# Notes on a Helical Minibinder for a Bacterial Methyltransferase

The target is a methyltransferase from Bacteria.

Target sequence: MSKTHHLSDTEEKLRYDAHQNNPDDKRYQAFLSQVFNPVIDHLNKQGLDFSKVGAKGLDFGCGPGPTLSLMFEKQGHQVNLFDKFYANNPAVFEQSYDFITATEVVEHLSAPNVELHRLFGSLKKGGVLAIMTQMMDDKTDFSTWYYKNDPTHICFFSKNTMRYLAKKWRAKVSFFGNNVALYYFPK

Starting binder: SDFDLLDEEDLEFFEELFEIFERLREFMGMSAEDFLEDIVGQVFDEEDEMYQLFVEFLEERLQ

Structure prediction before any mutation:
């Protein structure tokens, strides 16, 4: 059975490129602070082990201008990059990470359960997976949601979806606003 | 019934998925088969017990 509304790789890349990814853009930095801040707060609470070396992270879906990874690097953390179009090196999944971010990317995946499972497998014990995506709720108007949120959005994530994934992965989940979920994996 | 294995959160999730299906069917004519493959399959693996339970849940609601 074919998937509805999946674009070709070329069409998907064109839509992906239409987003402005300027690492010096203060508005974009402020937007990314919604996921950056709770991850940083978590890392600082873990911080006795990271005070000298920093944490190791993966920016999954980093885009052409990897603003979020630079924000973490300014705090002394090391961040590997992965992006289907701009940094497609699968060797990054041969390593384990203290944190992984997936910002504005899960809604574009054709097989998000497979990709998120791979991200889970790349975390160290006690690591955190942070997903930033606009989540739907029972008040969502599908005519507005479907057409306004870019036709390449084929995933319908809700907080209930995110809670199911937490149970599946035996992780705790916390929500920050309507667009950030942090998964805390047990040590 | 098999639904006795579901906790309250899982049932709430199933109800949400069914409401999403009803809206997609109304808005764009999506079939239950396409919904299971294209939407629900993004979250559950097909071998997942929860996927199989949701398939049964959906079939009962459509009878």
């Amino acid at each position: 059975m074919s998937k509805t509304h999946h674009l070709s790789d070329t069409e998907e890349k064109l839509r992906y490129d239409a987003h402005q990814n300027n690492p010096d853009d203060k508005r974009y930095q402020a937007f990314l602070s919604q996921v950056f801040n709770p991850v940083i707060d978590h890392l600082n609470k873990q911080g006795l082990d990271f005070s000298k070396v920093g944490a190791k992270g993966l920016d999954f879906g980093c885009g052409p201008g990897p603003t979020l990874s630079l924000m973490f690097e300014k705090q002394g953390h090391q961040v590997n990059l992965f992006d289907k179009f701009y940094a497609n090196n699968p060797a990054v999944f041969e390593q384990s990470y203290d944190f992984i971010t997936a910002t504005e990317v899960v809604e574009h995946l054709s097989a998000p359960n497979v990709e998120l499972h791979r991200l889970f497998g790349s975390l160290k014990k006690g690591g955190v997976l942070a997903i930033m995506t606009q989540m739907m709720d029972d008040k969502t108007d599908f005519s507005t949601w479907y057409y306004k949120n870019d036709p390449t959005h084929i995933c319908f994530f809700s907080k209930n979806t995110m809670r199911y994934l937490a149970k599946k992965w035996r992780a705790k989940v916390s929500f920050f606003g309507n667009n950030v979920a942090l998964y805390y994996f047990p040590k | 019934s098999d639904f006795d294995l579901l906790d309250e959160e899982d049932l709430e999730f199933f109800e949400e998925l069914f409401e999403i299906f009803e809206r997609l069917r109304e808005f764009m004519g999506m079939s239950a088969e396409d919904f299971l493959e294209d939407i629900v399959g993004q979250v559950f693996d097909e071998e997942d017990e929860m996927y199989q339970l949701f398939v049964e849940f959906l079939e009962e609601r459509l009878q």

Every structure and every outcome below is computed, not measured, and any of them could be wrong.

## The first helix, from Y147 to its charged edge

The first mutant carries one edit, F27→L, in the binder's first helix. Probably, F27→L leaves the binder binding the target much more tightly. In the starting design, F27 lies against S143 and Y147 of the target, and L27 touches the same two residues. Nearby, the binder's L24 loses its contact with the target's F142. The contact changes don't explain a gain of this size; all they show is that a smaller, non-aromatic side chain is compatible with this spot. L27 is carried forward into the running best.

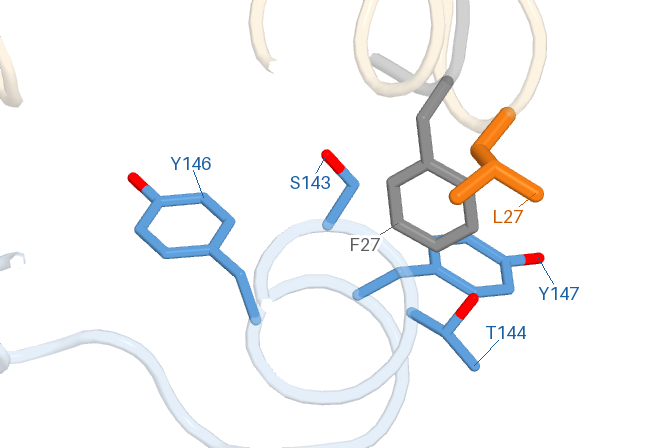
Close-up of F27→L, with the old side chain in gray, the new one in orange and target residues S143, T144, Y146 and Y147 in blue. Only one of the repeated predictions is pictured each time, with dashes for its possible hydrogen bonds; a bond that most other predictions lack is treated as absent in the text.

The next mutant has two edits near the start of the same helix, E9→W and E12→H. With E9→W and E12→H, the binder appears to bind the target much less tightly than the running best. E9 sits near two positively charged target residues, R163 and K167, though it makes little contact with them, while E12 rests on N160. For the mutant, the model finds no placement it can trust, so there are no new contacts to read. One likely factor is that both edits remove negative charge facing a positive patch. The pair can't be separated, and the running best is unchanged.

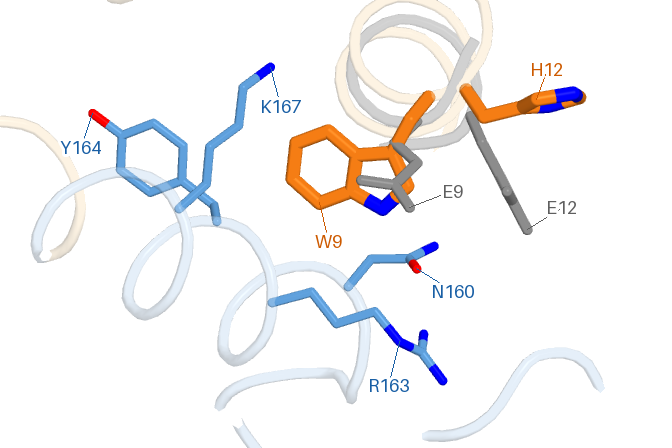
Close-up of E9→W and E12→H, with target residues N160, R163, Y164 and K167.

## The second helix, beside I154

Two neighboring edits come next in helix 2, D38→K and I39→V. Modeling suggests that, upon D38→K and I39→V, the binder gains affinity for the target. D38 had only a glancing contact with Y146, and I39 lay against the same tyrosine. Now K38 forms a hydrogen bond with I154, backbone to backbone, and V39 nestles against I154 too. Elsewhere, L24 regains F142, and the binder's D45 and D48 both form salt bridges with the target's K168, while Q42 loses C155. The added pairing of opposite charges may help, but the share owed to each edit is unknown. Both are carried forward.

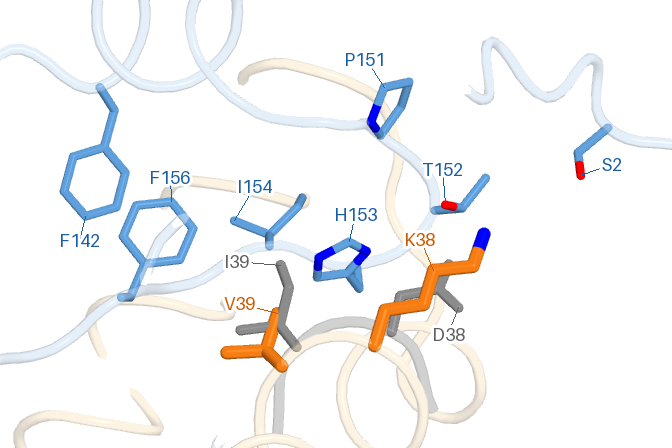
Close-up of D38→K and I39→V, with target residues S2, F142, P151, T152, H153, I154 and F156.

## Around Y164, N113 and K168

F13, in helix 1, covers N160, T161 and Y164 of the target. The edit here is F13→L. Evaluated by modeling, F13→L gives a binder predicted to bind more weakly than the running best. L13 still reaches all three residues, so the loss isn't a missing contact at this position. Leucine has no aromatic ring to lay against Y164, which may make the packing poorer. Farther away, Q42 loses its backbone hydrogen bond with N113, and D48 its salt bridge with K168. F13 stays.

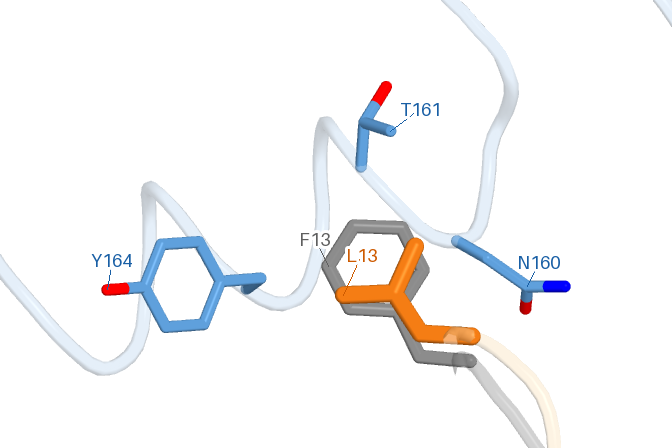
Close-up of F13→L, with target residues N160, T161 and Y164.

The next mutant combines G41→Q, at the end of helix 2, with D48→W, in the loop that follows. Upon G41→Q and D48→W, the complex with the target is predicted to form much less readily. G41 gives a backbone hydrogen bond to N113; D48 hydrogen-bonds to Y164 and pairs with K168. The mutant has no trustworthy predicted pose. Tryptophan carries no negative charge, so it can't replace the salt bridge to K168, which is one plausible cause. What G41→Q contributes remains open, and neither edit is kept.

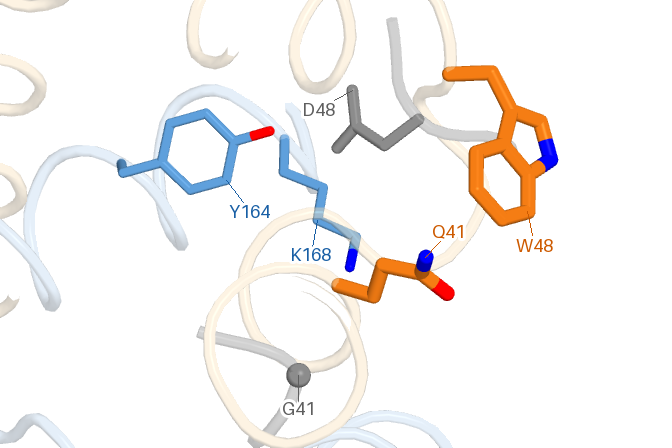
Close-up of G41→Q and D48→W, with target residues Y164 and K168.

## I20 among M136, F142 and F156

I20 lies midway along helix 1, against three greasy target residues, M136, F142 and F156. The edit is I20→P. Probably, I20→P leaves the binder binding the target much less tightly. The predicted pose can't be relied on. Proline lacks the backbone N–H that helices use for their internal hydrogen bonds, so it likely disturbs the helix itself, and with it the whole surface the helix presents. The running best keeps I20.

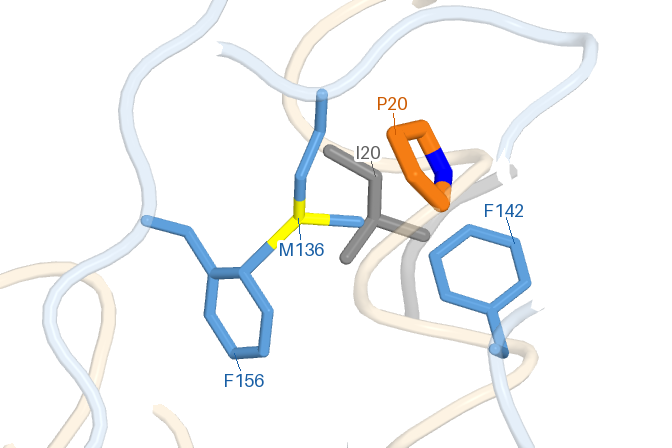
Close-up of I20→P, with target residues M136, F142 and F156.

The same position changes again, this time to tyrosine, together with a second edit: I20→Y and E9→W. With I20→Y and E9→W, the binder appears to bind the target much less tightly. Once more the model can't settle on a pose. Tyrosine is bulkier than isoleucine and adds a polar hydroxyl, which may fit badly among M136, F142 and F156. But E9→W was also present in an earlier mutant that fared badly, so it may carry some or all of the blame. The running best stands.

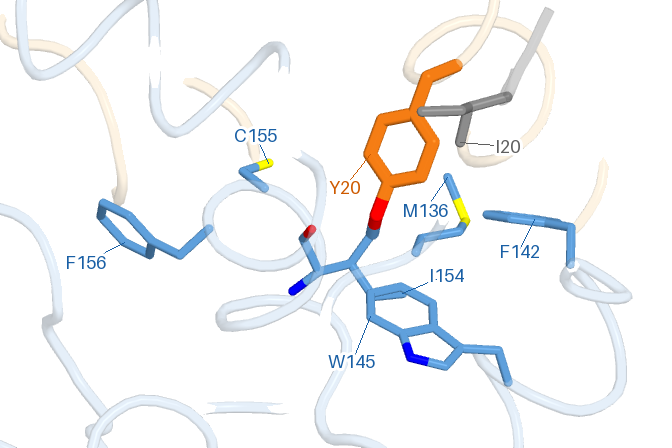
Close-up of I20→Y, with target residues M136, F142, W145, I154, C155 and F156.

## R23 beside F142

R23, one turn further along helix 1, lies across the target's F142. Here R23→I is paired with D45→R, in the loop after helix 2. Modeling suggests that, upon R23→I and D45→R, the binder loses much of its affinity for the target. D45 hydrogen-bonds to N113 and forms a salt bridge with K168. An arginine there would bring positive charge toward a lysine, so repulsion is a reasonable suspicion. No dependable pose exists to test it, and the effect of R23→I is hidden behind its partner. Neither edit is carried forward.

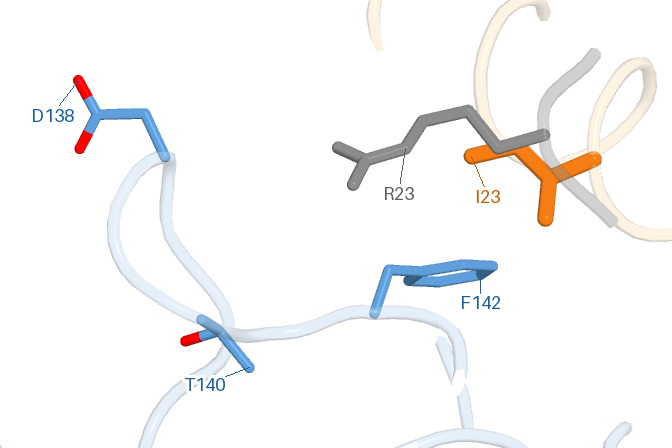
Close-up of R23→I, with target residues D138, T140 and F142.

The following mutant changes R23 alone, R23→V. Evaluated by modeling, R23→V gives a binder predicted to bind more weakly than the running best. V23 still touches F142, but its side chain is much shorter than arginine's and probably covers less of the ring. Contacts also vanish at a distance: Q42 loses its backbone hydrogen bond with N113, V43 its contact with T161, and D48 its salt bridge with K168. R23 remains.

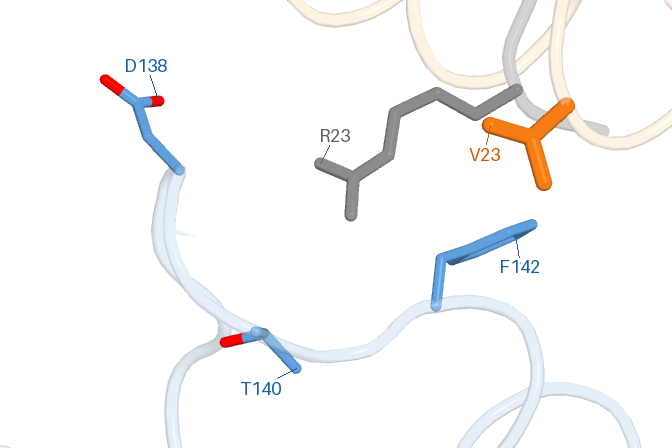
Close-up of R23→V, with target residues D138, T140 and F142.

## F13 and the charged edge, revisited

The next mutant pairs F13→Y with K38→Y. Upon F13→Y and K38→Y, the complex with the target is predicted to form much less readily. F13→Y keeps the aromatic ring and adds a hydroxyl, which may be unwelcome where F13 packs on N160, T161 and Y164. K38 meets I154 through its backbone, so its side chain isn't what makes that bond. With no credible pose, the two edits can't be told apart. The running best is unchanged.

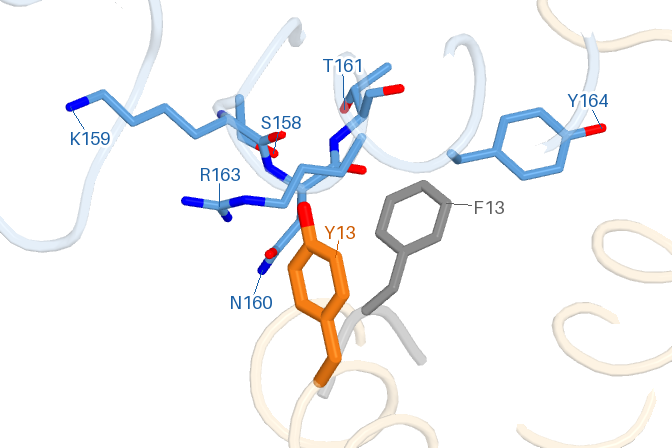
Close-up of F13→Y, laid onto the earlier design's pose, with target residues S158, K159, N160, T161, R163 and Y164.

Now F13→D comes with G41→Y. Probably, F13→D and G41→Y leave the binder binding the target much less tightly. Aspartate is small and charged, so it can't offer the broad nonpolar face that phenylalanine lays on Y164. G41 again swaps its lone hydrogen for a large side chain, beside its backbone bond to N113. Either edit could be responsible, and the model gives no firm pose. Neither is kept.

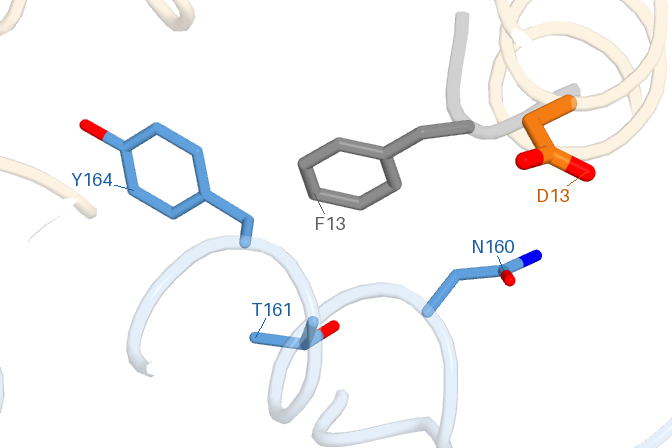
Close-up of F13→D, laid onto the earlier design's pose, with target residues N160, T161 and Y164.

Two asparagines arrive together next, E9→N and R23→N. With E9→N and R23→N, the binder appears to bind the target much less tightly. Asparagine is neutral, so E9→N removes a negative charge near R163 and K167, while N23 is too short to cover F142 as arginine does. The first point is offered as the likelier reason, without proof, because the pose is again unreliable. The running best keeps E9 and R23.

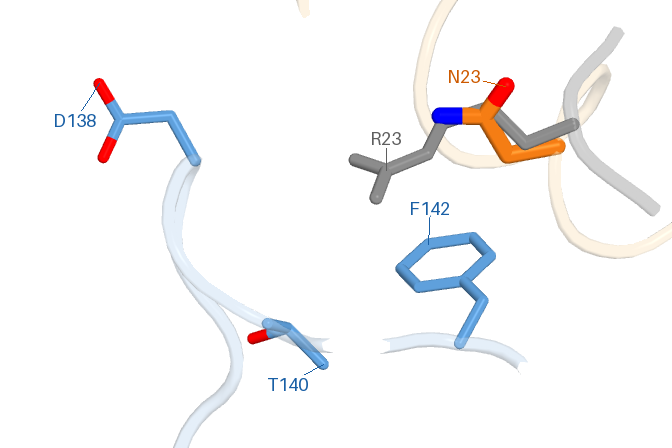
Close-up of R23→N, laid onto the earlier design's pose, with target residues D138, T140 and F142.

## The F44 loop and the third helix

This mutant joins L24→M, in helix 1, to F44→L, in the loop after helix 2. Modeling suggests that, upon L24→M and F44→L, the binder loses much of its affinity for the target. L24 had rested on F142; F44 had packed on Y164 and given a backbone hydrogen bond to N113. In the mutant the binder sits differently: M24 meets C155 and F157, and L44 meets F142 and W145. The original anchoring at N113 and Y164 is gone from position 44, but why the pose moves isn't clear. Neither edit is carried forward.

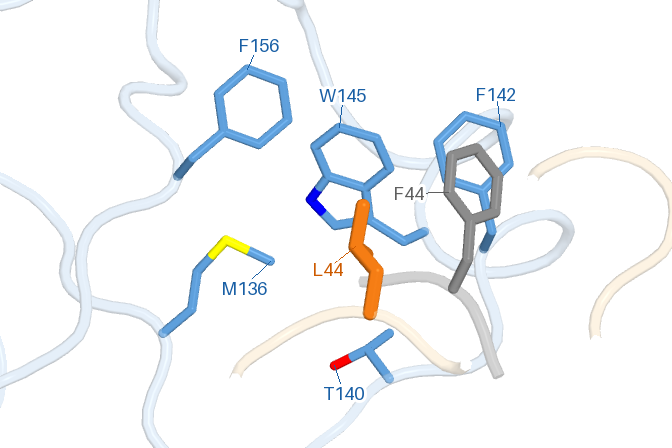
Close-up of F44→L, the old binder laid onto the new pose, with target residues M136, T140, F142, W145 and F156.

In helix 3, the next edit is Y51→F. Evaluated by modeling, Y51→F gives a binder predicted to bind much more weakly than the running best. Y51 has no lasting contact with the target, and the edit removes only a hydroxyl. Yet the pose shifts: F51 lands on F142, while G41 loses its hydrogen bond to N113, and D45 and D48 lose K168. Those losses fit the outcome, but the contacts don't reveal what sets off the shift. Y51 stays.

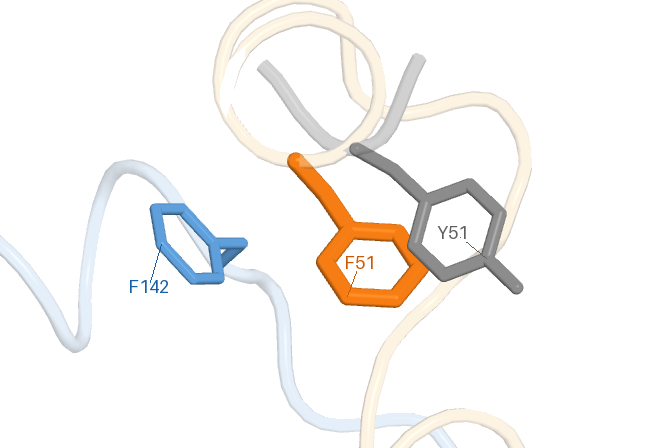
Close-up of Y51→F, the old binder laid onto the new pose, with target residue F142.

## Q42 and the P112–H153 surface

Q42→N, in helix 2, is combined with R23→H. Upon Q42→N and R23→H, the complex with the target is predicted to form much less readily. Q42 packs on P112 and H153 and shares a backbone-to-backbone hydrogen bond with N113. Asparagine is one carbon shorter, so it may not reach as far over P112 and H153. R23→H changes the residue over F142 at the same time, and no pose is firm enough to divide the blame. Both original residues stay.

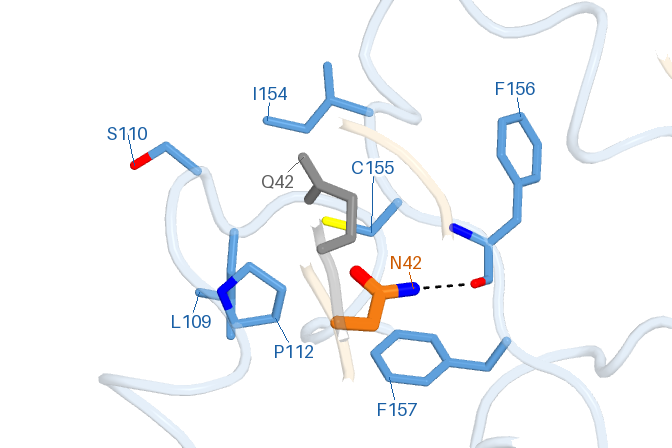
Close-up of Q42→N, with target residues L109, S110, P112, I154, C155, F156 and F157.

## The end of helix 1, at Y146

The next pair is M28→K, near the end of helix 1, and F44→M, in the loop. Probably, M28→K and F44→M leave the binder binding the target more tightly. M28 had touched Y146 and I154; K28 keeps only Y146. M44 still packs on Y164, though the backbone bond to N113 is no longer seen at this position. L24 gains Y146. Both new side chains are long and flexible, which may let them keep their tyrosine contacts, but the contacts don't show which edit helps. Both are carried forward.

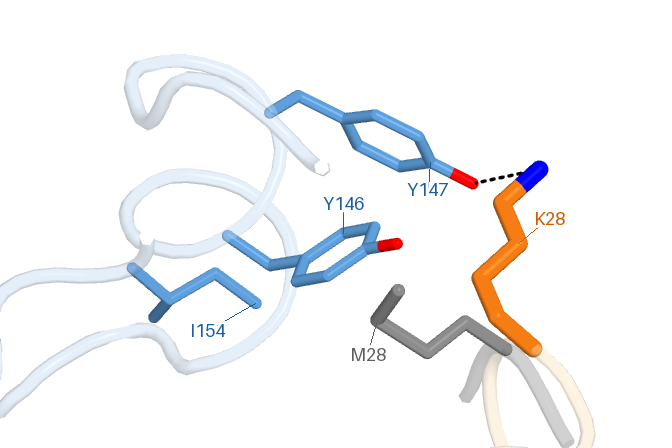
Close-up of M28→K, with target residues Y146, Y147 and I154.

On this updated binder, E12→A is paired with L24→D. With E12→A and L24→D, the binder appears to bind the target less tightly. L24 had packed on F142 and Y146, and D24 has no lasting contact. A charged side chain is a poor match for those rings, a likely reason for the loss. A12 barely reaches N160, L27 loses F142 and Y146, and K28 loses Y146; E9 does gain R163. The edits aren't separated, and neither is kept.

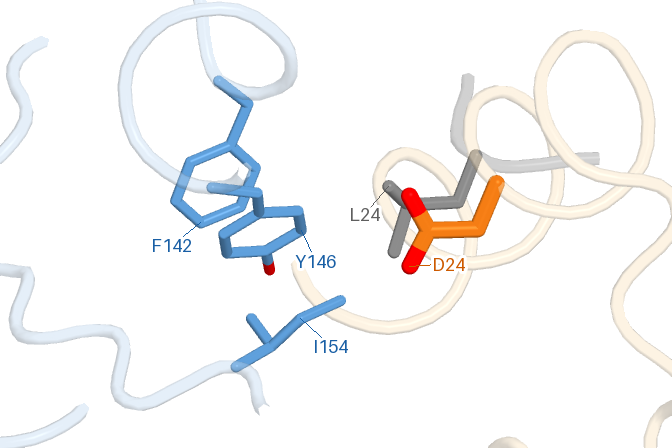
Close-up of L24→D, with target residues F142, Y146 and I154.

## The design that stands

The overall best is the binder carrying F27→L, D38→K, I39→V, M28→K and F44→M. It is predicted to bind far better than the starting design.

Final binder: SDFDLLDEEDLEFFEELFEIFERLRELKGMSAEDFLEKVVGQVMDEEDEMYQLFVEFLEERLQ

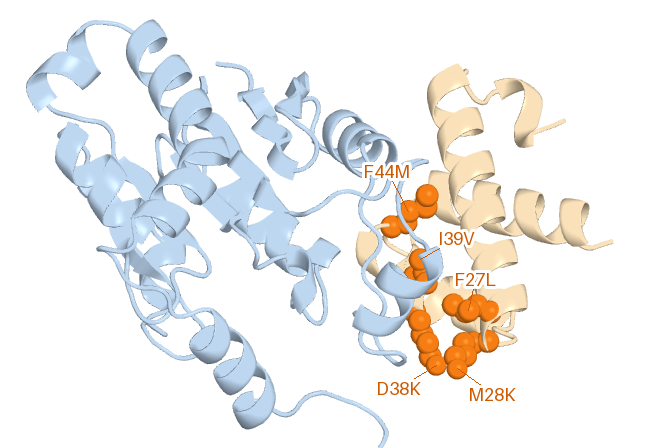
The whole final complex, with the target in pale blue, the binder in pale orange and the side chains that differ from the start as orange spheres.

## What this target wants from a binder

The predictions favor a first helix with a nonpolar face. F13 belongs on N160, T161 and Y164: leucine alone weakens the modeled binding, and tyrosine and aspartate fail in pairs. I20, L24 and L27 cover the surface around F142 and Y146. Proline is to be avoided at position 20, and a charge at 24 looks unwise, though that evidence comes from a pair. R23 is best left as arginine over F142; valine alone costs affinity, and the other replacements were tested only with partners.

Acidic residues suit the lysine-rich edge. D7 and D10 pair with K167, and E16 hydrogen-bonds to S158 and N160. Keeping E9, D45 and D48 acidic is the cautious choice, since every mutant that changes them does worse, always with a second edit present.

In helix 2, K38 and V39 are favored as a pair beside I154, and G41 and Q42 hold N113 through their backbones. Larger side chains at 41 and a shorter one at 42 appear only in failing pairs, so they are risks, not proven faults. Position 44 accepts methionine alongside K28. Finally, Y51 deserves protection even though it hardly meets the target: a residue can matter to the predicted pose without touching the partner.